Substitutions in a minibinder against a MarR family regulator

The target was a MarR family transcriptional regulator from Actinomycetes.

Target sequence: MNGDAPTSLAVRLRQAEAAIRGRLLPVLVEHGLSMEHWRIVAVVDDHPGIGMSSVAAAAVVPAATLTRHMDKLVELGLVVRHVDPADRRRVVVALSPRGRDLAALLRAEERLAAHPAALEVTGADTHLQVTG

Starting minibinder sequence: SLEEDQREFFEEVEADDLTPAARRRALRALLRKQIRVLRRLPQDEEIQEDLAEFKERAREVMRNPEARRERRKLFRFFLRALRRAMRAAQ

All structures and changes in binding described here were predicted by computer, not measured in the lab.

1. The first design, F9N/A22Y, changed two helices of the binder. F9 in helix 1 had rested against target G32 and L33, and A22 in helix 2 against target G22. It scored far below the starting sequence, which remained the baseline. The variant could not be placed reliably on the target. Asparagine may have given up useful nonpolar contact, or tyrosine may have been too large for a close approach to the target helix, but the two effects could not be separated.

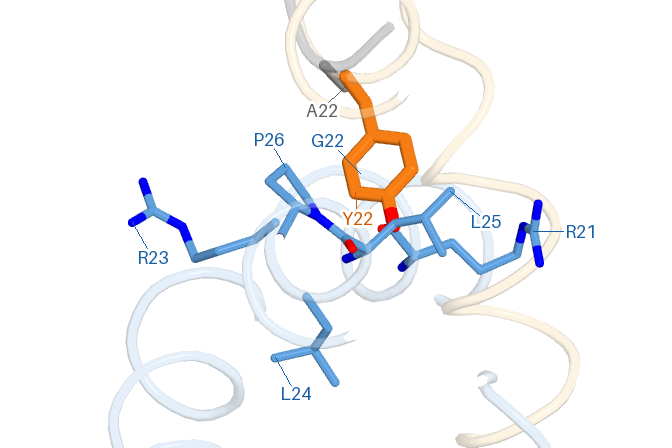
A22Y overlaid on the baseline pose near target R21 to P26, with the old side chain in gray, the new one in orange and target residues in blue. Throughout, dashed lines are the polar contacts of just the one model drawn; the text goes by what most predictions agree on, which may be fewer bonds.

2. A15D put a carboxylate in the binder loop after helix 1, where alanine had only grazed target R21. Predicted binding was reduced, and no dependable pose emerged. An acid beside an arginine might have been expected to help, so the contacts did not explain this. Possibly the loop, already acidic at E14, D16 and D17, tolerated another negative charge poorly.

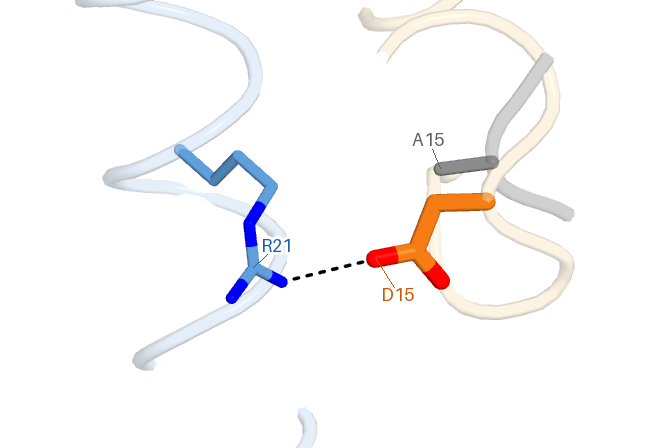
A15D in the binder loop beside target R21.

3. K33H replaced a helix 2 lysine that lay just within reach of target V29, E30 and G32. Predicted affinity rose sharply, and this design became the baseline. H33 packed against target V29. Elsewhere, binder D5 gained a salt bridge to target R68, E8 a hydrogen bond to target H69, and F9 contact with target S34, while R25 lost its hydrogen bond to the target G22 backbone. The compact ring probably suited the valine better than a flexible, charged lysine did, and may have let helix 1 settle more closely.

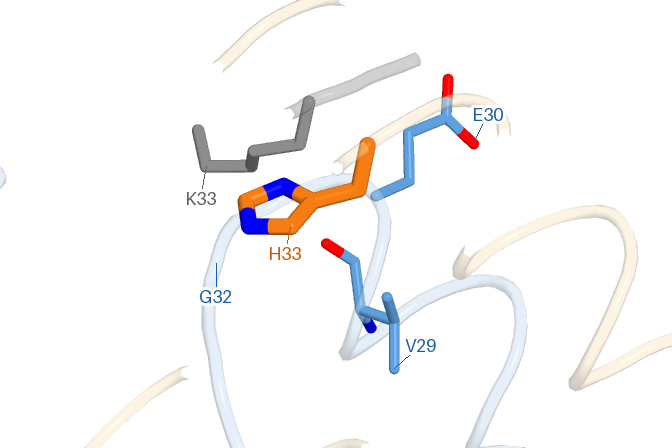
K33H with target V29, E30 and G32.

4. E4Q/E8P removed two acids from binder helix 1. E4 had only brushed target R68, whereas E8 had hydrogen-bonded to target S34 and H69 and paired with R68, despite lying near the like charge of target E36. The design scored far below the baseline. Q4 still brushed the arginine, but P8 made no lasting contact. Losing the E8 network and putting proline in a helix seemed the likelier cause, although neither substitution was tested alone.

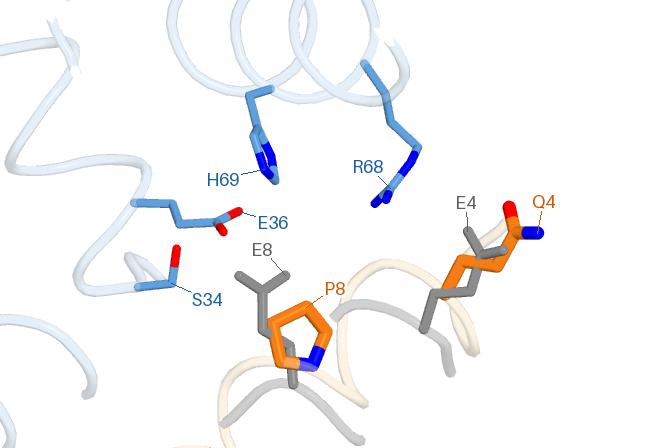
E4Q/E8P with target S34, E36, R68 and H69.

5. D17L exchanged a binder loop aspartate for a nonpolar residue of similar shape. D17 had formed salt bridges with target R14 and R21 and leaned on target A18. Predicted binding was much weaker, with no well-defined pose. Leucine cannot pair with either arginine, which suggested that this loop relied on a polar anchor more than on nonpolar contact.

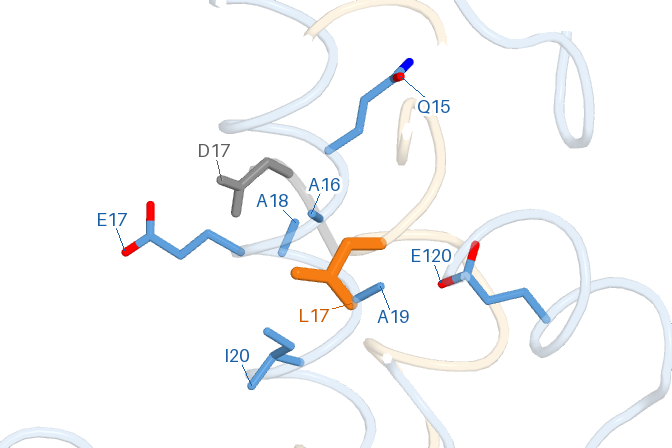
D17L overlaid on the baseline pose, with target Q15 to I20 and E120.

6. In E12K/R36Y, the first substitution reversed a charge in helix 1. Binder E12 had lain against target L25, S34 and M35 and hydrogen-bonded to the M35 backbone, while binder R36 had bonded to the backbone of target E30. Predicted affinity fell steeply. The binder adopted a different pose, in which K12 had no consistent partner and Y36 touched target L105 and hydrogen-bonded to E109. Lysine cannot accept a hydrogen bond as glutamate does, which may have destabilized the original arrangement, though the tyrosine could also have contributed.

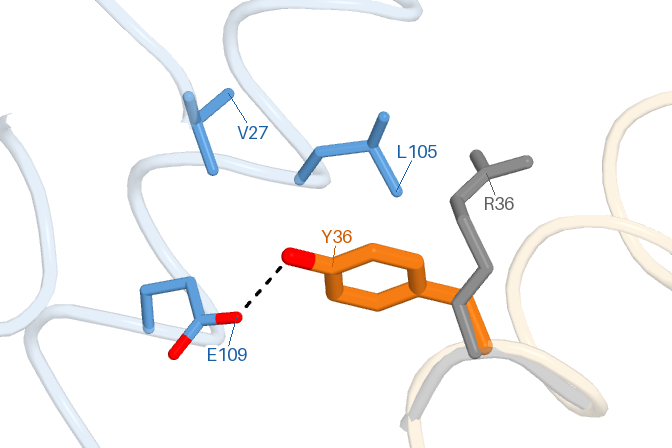
R36Y near target V27, L105 and E109, with the baseline binder overlaid on the variant's pose.

7. E12P/L30Y altered the same glutamate, with its bond to the target M35 backbone, together with binder L30, which had sat against target V29. Predicted binding was greatly reduced, and the binder's placement became uncertain. Proline would remove the carboxylate and strain helix 1, while tyrosine might crowd the valine. Either could have accounted for the loss.

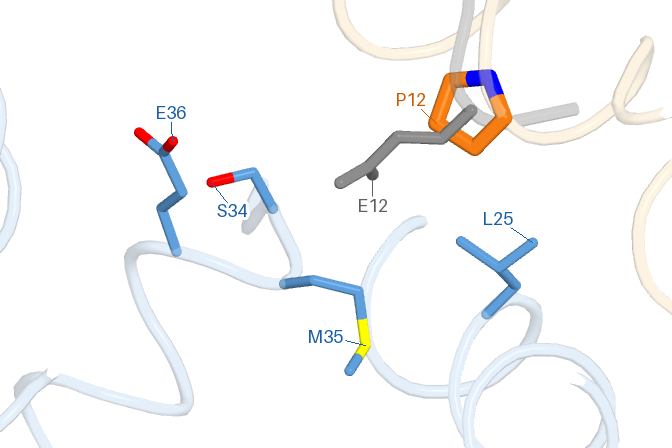
E12P with target L25, S34, M35 and E36.

8. D17E/A29L lengthened two binder side chains: D17, the partner of target R14 and R21, and A29, which had touched target P26. This design scored well below the baseline and gave no trustworthy pose. Because the negative charge was retained, geometry was the more likely problem. Glutamate may have overshot the arginines, or leucine may have pushed helix 2 away from the target.

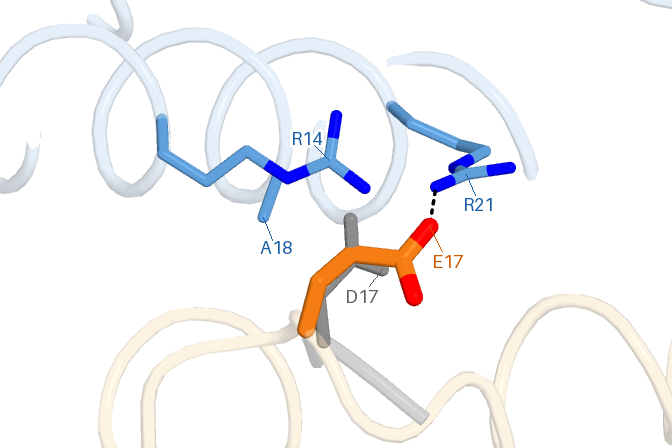
D17E with target R14, A18 and R21.

9. F9L/R25A shortened two binder side chains. F9 had covered target G32, L33 and S34, and R25 had made only glancing contact with target G22 and P26. Predicted binding was improved, and both substitutions joined K33H in the baseline. L9 kept the phenylalanine's partners, and A25 settled against target P26. New packing also appeared between binder E4 and target R68, binder R32 and target E30, and binder H33 and target G32. Smaller side chains plausibly let both helices fit more snugly, but the gain could not be assigned to either substitution.

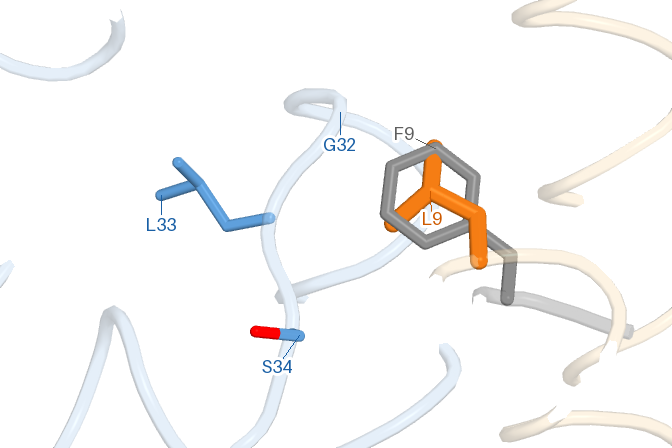
F9L against target G32, L33 and S34.

10. R36K kept a positive charge at a helix 2 position where arginine had formed both a salt bridge and a backbone hydrogen bond with target E30. Predicted binding was essentially unchanged, and the baseline kept its arginine. K36 scarcely reached target E30, so those polar contacts apparently contributed little. Binder R32, which also touched that glutamate, may have made them redundant.

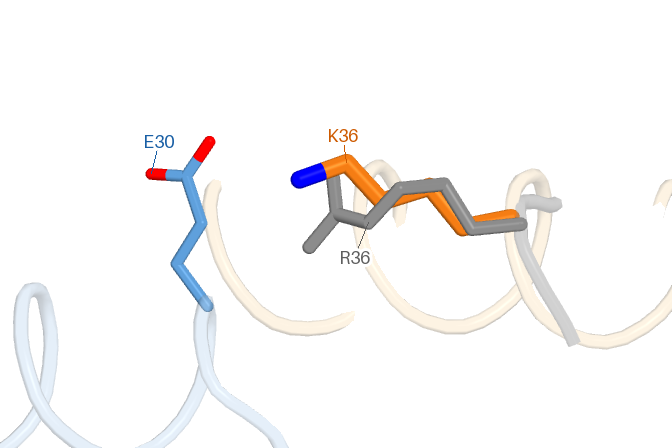
R36K beside target E30.

11. L9Y placed an aromatic ring, this time with a hydroxyl, where the binder's leucine had lain across target G32, L33 and S34. Predicted affinity fell. Y9 retained those contacts and added a hydrogen bond to the target G32 backbone, but binder H33 lost its packing on the same glycine. The larger ring may have competed with the histidine for room, at a cost the new bond did not repay.

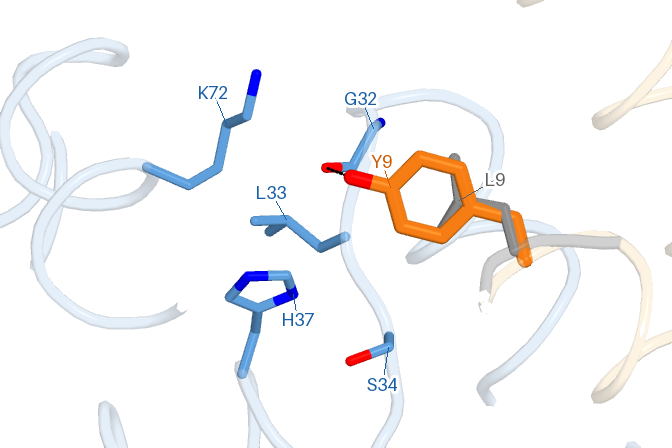
L9Y with target G32, L33, S34, H37 and K72.

12. E12I changed only the binder glutamate that had nestled among target L25, S34 and M35 and bonded to the M35 backbone. Predicted binding was far weaker, and no reliable pose was found. Isoleucine offers nonpolar surface, but its side chain cannot accept a hydrogen bond and branches close to the backbone. This single substitution showed that E12 mattered in its own right, probably through its reach and its carboxylate.

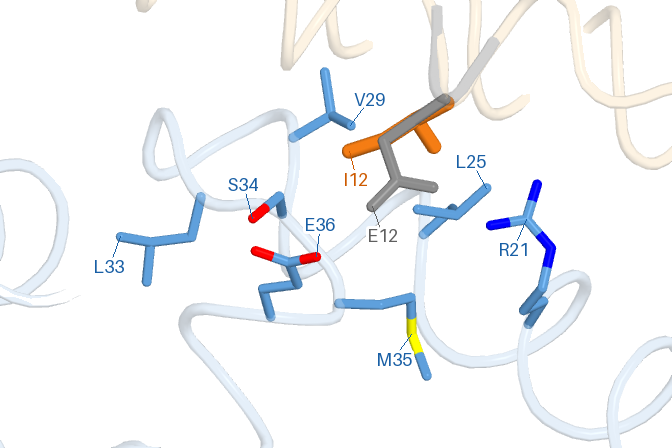
E12I overlaid on the baseline pose, with target residues including L25, S34 and M35.

13. E12W/R36M put nonpolar residues in place of binder E12, which had bonded to target M35, and binder R36, which had paired with target E30. The design scored far below the baseline, leaving the binder without a clear position. Since the R36 contacts had seemed dispensable in design 10, the bulky tryptophan was the stronger suspect. However, lysine had preserved a charge at position 36 that methionine did not.

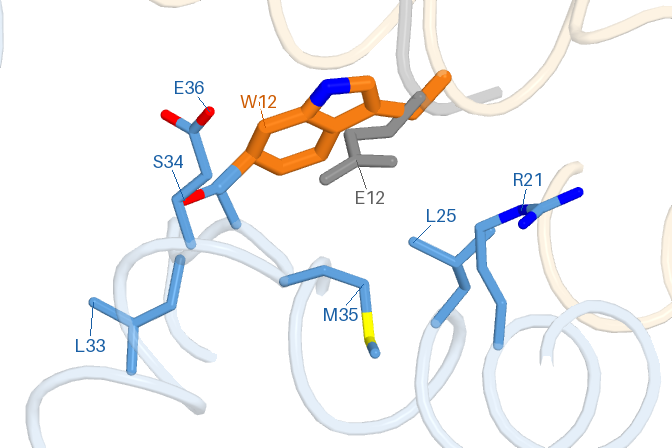
E12W with target R21, L25 and L33 to E36.

14. E4Q/E12V neutralized two helix 1 acids. In this baseline, binder E4 packed against target R68 and formed a salt bridge with it, while E12 held the target M35 backbone. Predicted affinity dropped sharply, and the modelled complex was too uncertain to interpret. Valine shares isoleucine's branching and lack of an acceptor, so it could have been enough to explain the result, though losing the E4 charge may have added to it.

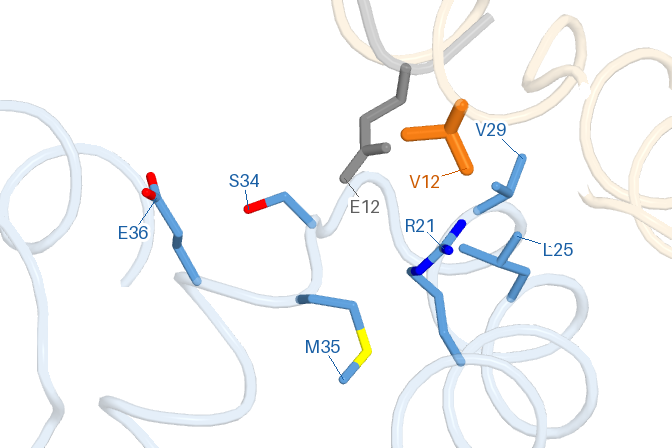
E12V among target residues including L25, S34 and M35.

15. E12V/L18M changed two binder residues that had both touched target L25, with E12 also contacting target S34 and M35. Predicted binding was severely reduced, again without a credible pose. The result matched every earlier replacement of E12 and probably had the same cause, so it said little about methionine at position 18.

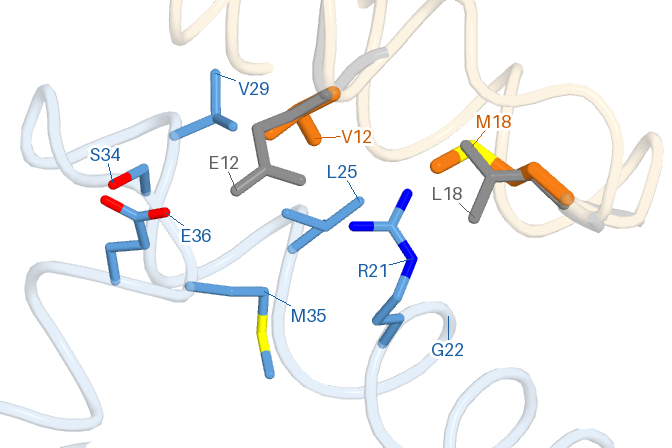
E12V/L18M overlaid on the baseline pose, with target residues including R21, L25, S34 and M35.

16. L18M/A29K combined that methionine with a lysine in helix 2. Binder L18 had rested on target L25, and binder A29 had fitted against target P26, V29 and E30. The design scored far below the baseline, and its pose could not be established. A long side chain probably did not fit where alanine had, even with a target glutamate nearby. That agreed with design 8, although position 29 was never changed alone and the methionine could not be excluded.

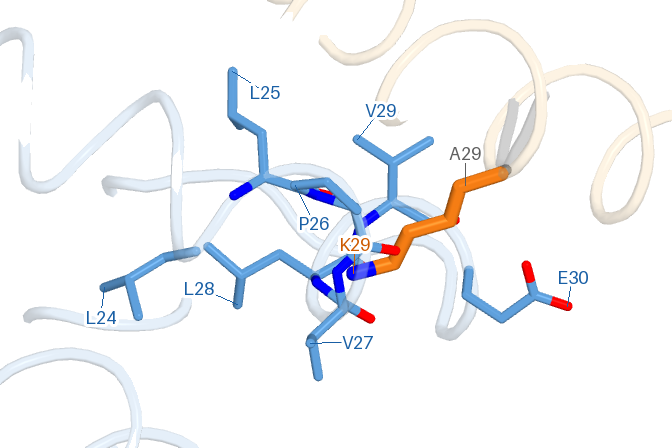
A29K overlaid on the baseline pose, along target L24 to E30.

17. L18V shortened the binder loop leucine that had packed against target L25. Predicted binding was weaker. V18 only skimmed target R21 and L25. Binder A26 picked up contact with target L25, while binder R32 lost its packing on target E30. Valine seemed too short to fill the leucine's place, and the small adjustment in helix 2 apparently did not compensate.

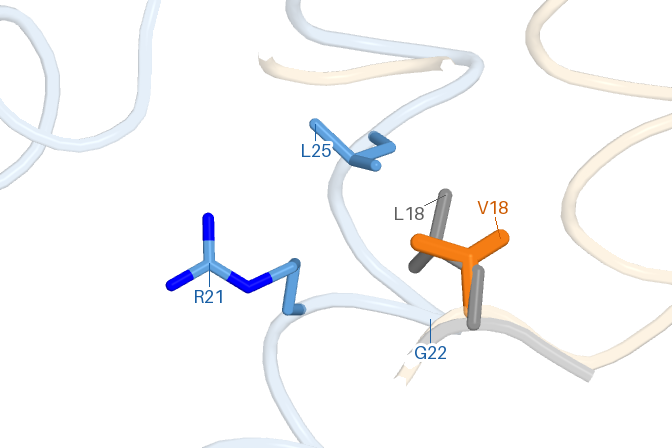
L18V with target R21, G22 and L25.

18. A21E added an acid to binder helix 2, at a position where alanine had made no persistent contact with the target. The design scored about level with the baseline and was not carried forward. E21 found no partner either, presumably because it faced solvent, where a charge is easily accommodated.

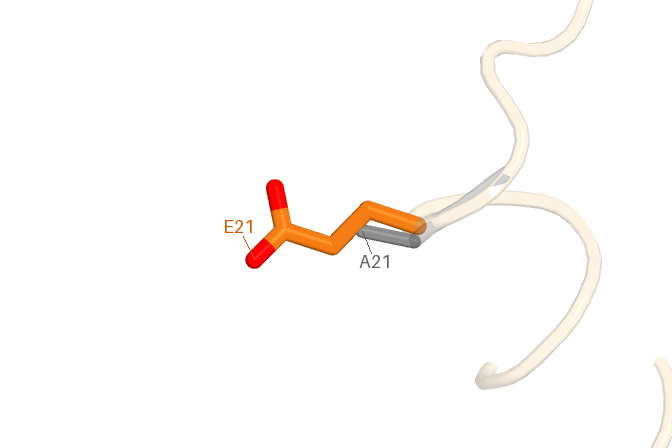
A21E in the binder, with no target residue close enough to be drawn.

The best design overall was design 9, which carried F9L/R25A/K33H. Its predicted binding was much stronger than that of the starting minibinder, and its interface was modelled with confidence.

Final sequence: SLEEDQRELFEEVEADDLTPAARRAALRALLRHQIRVLRRLPQDEEIQEDLAEFKERAREVMRNPEARRERRKLFRFFLRALRRAMRAAQ

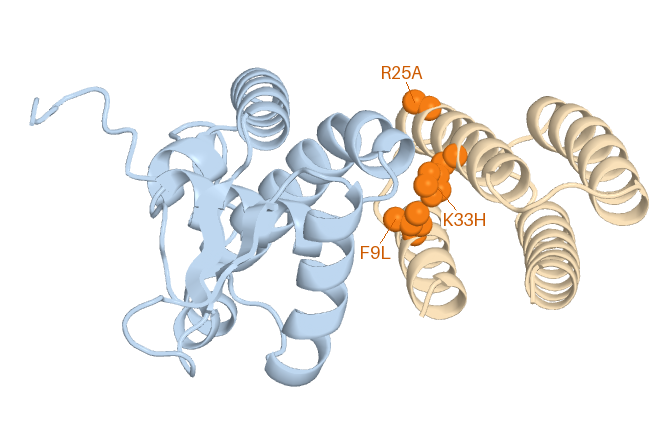
The whole final complex, with the target in pale blue, the binder in pale orange and the F9L/R25A/K33H side chains as orange spheres.

The predictions favored a binder with well-placed acids in helix 1 and the following loop. The clearest cases were glutamate at 12, reaching the target M35 backbone, and aspartate at 17, paired with target R21, since a single nonpolar substitution at either caused a large predicted loss. Binder E4, D5 and E8 faced target R68, H69 and K72, with E8 also bonding to target S34, although their separate contributions were not resolved.

Around these anchors, the predictions favored compact side chains that fitted closely. Histidine at binder position 33, near target V29 and G32, gave the one large gain. Leucine did better than tyrosine at 9, over target G32 to S34, and better than valine at 18, against target L25. Alanines at binder 22, 25 and 29 lay along the target helix from G22 to E30, though the case for keeping them small came only from paired substitutions. Binder position 36 accepted lysine and position 21 glutamate, neither with any benefit. The predictions argued against replacing binder E12 or D17, adding an acid at 15 or shortening L18 and, less directly, against proline in helix 1 or extra bulk on the contact face of helix 2.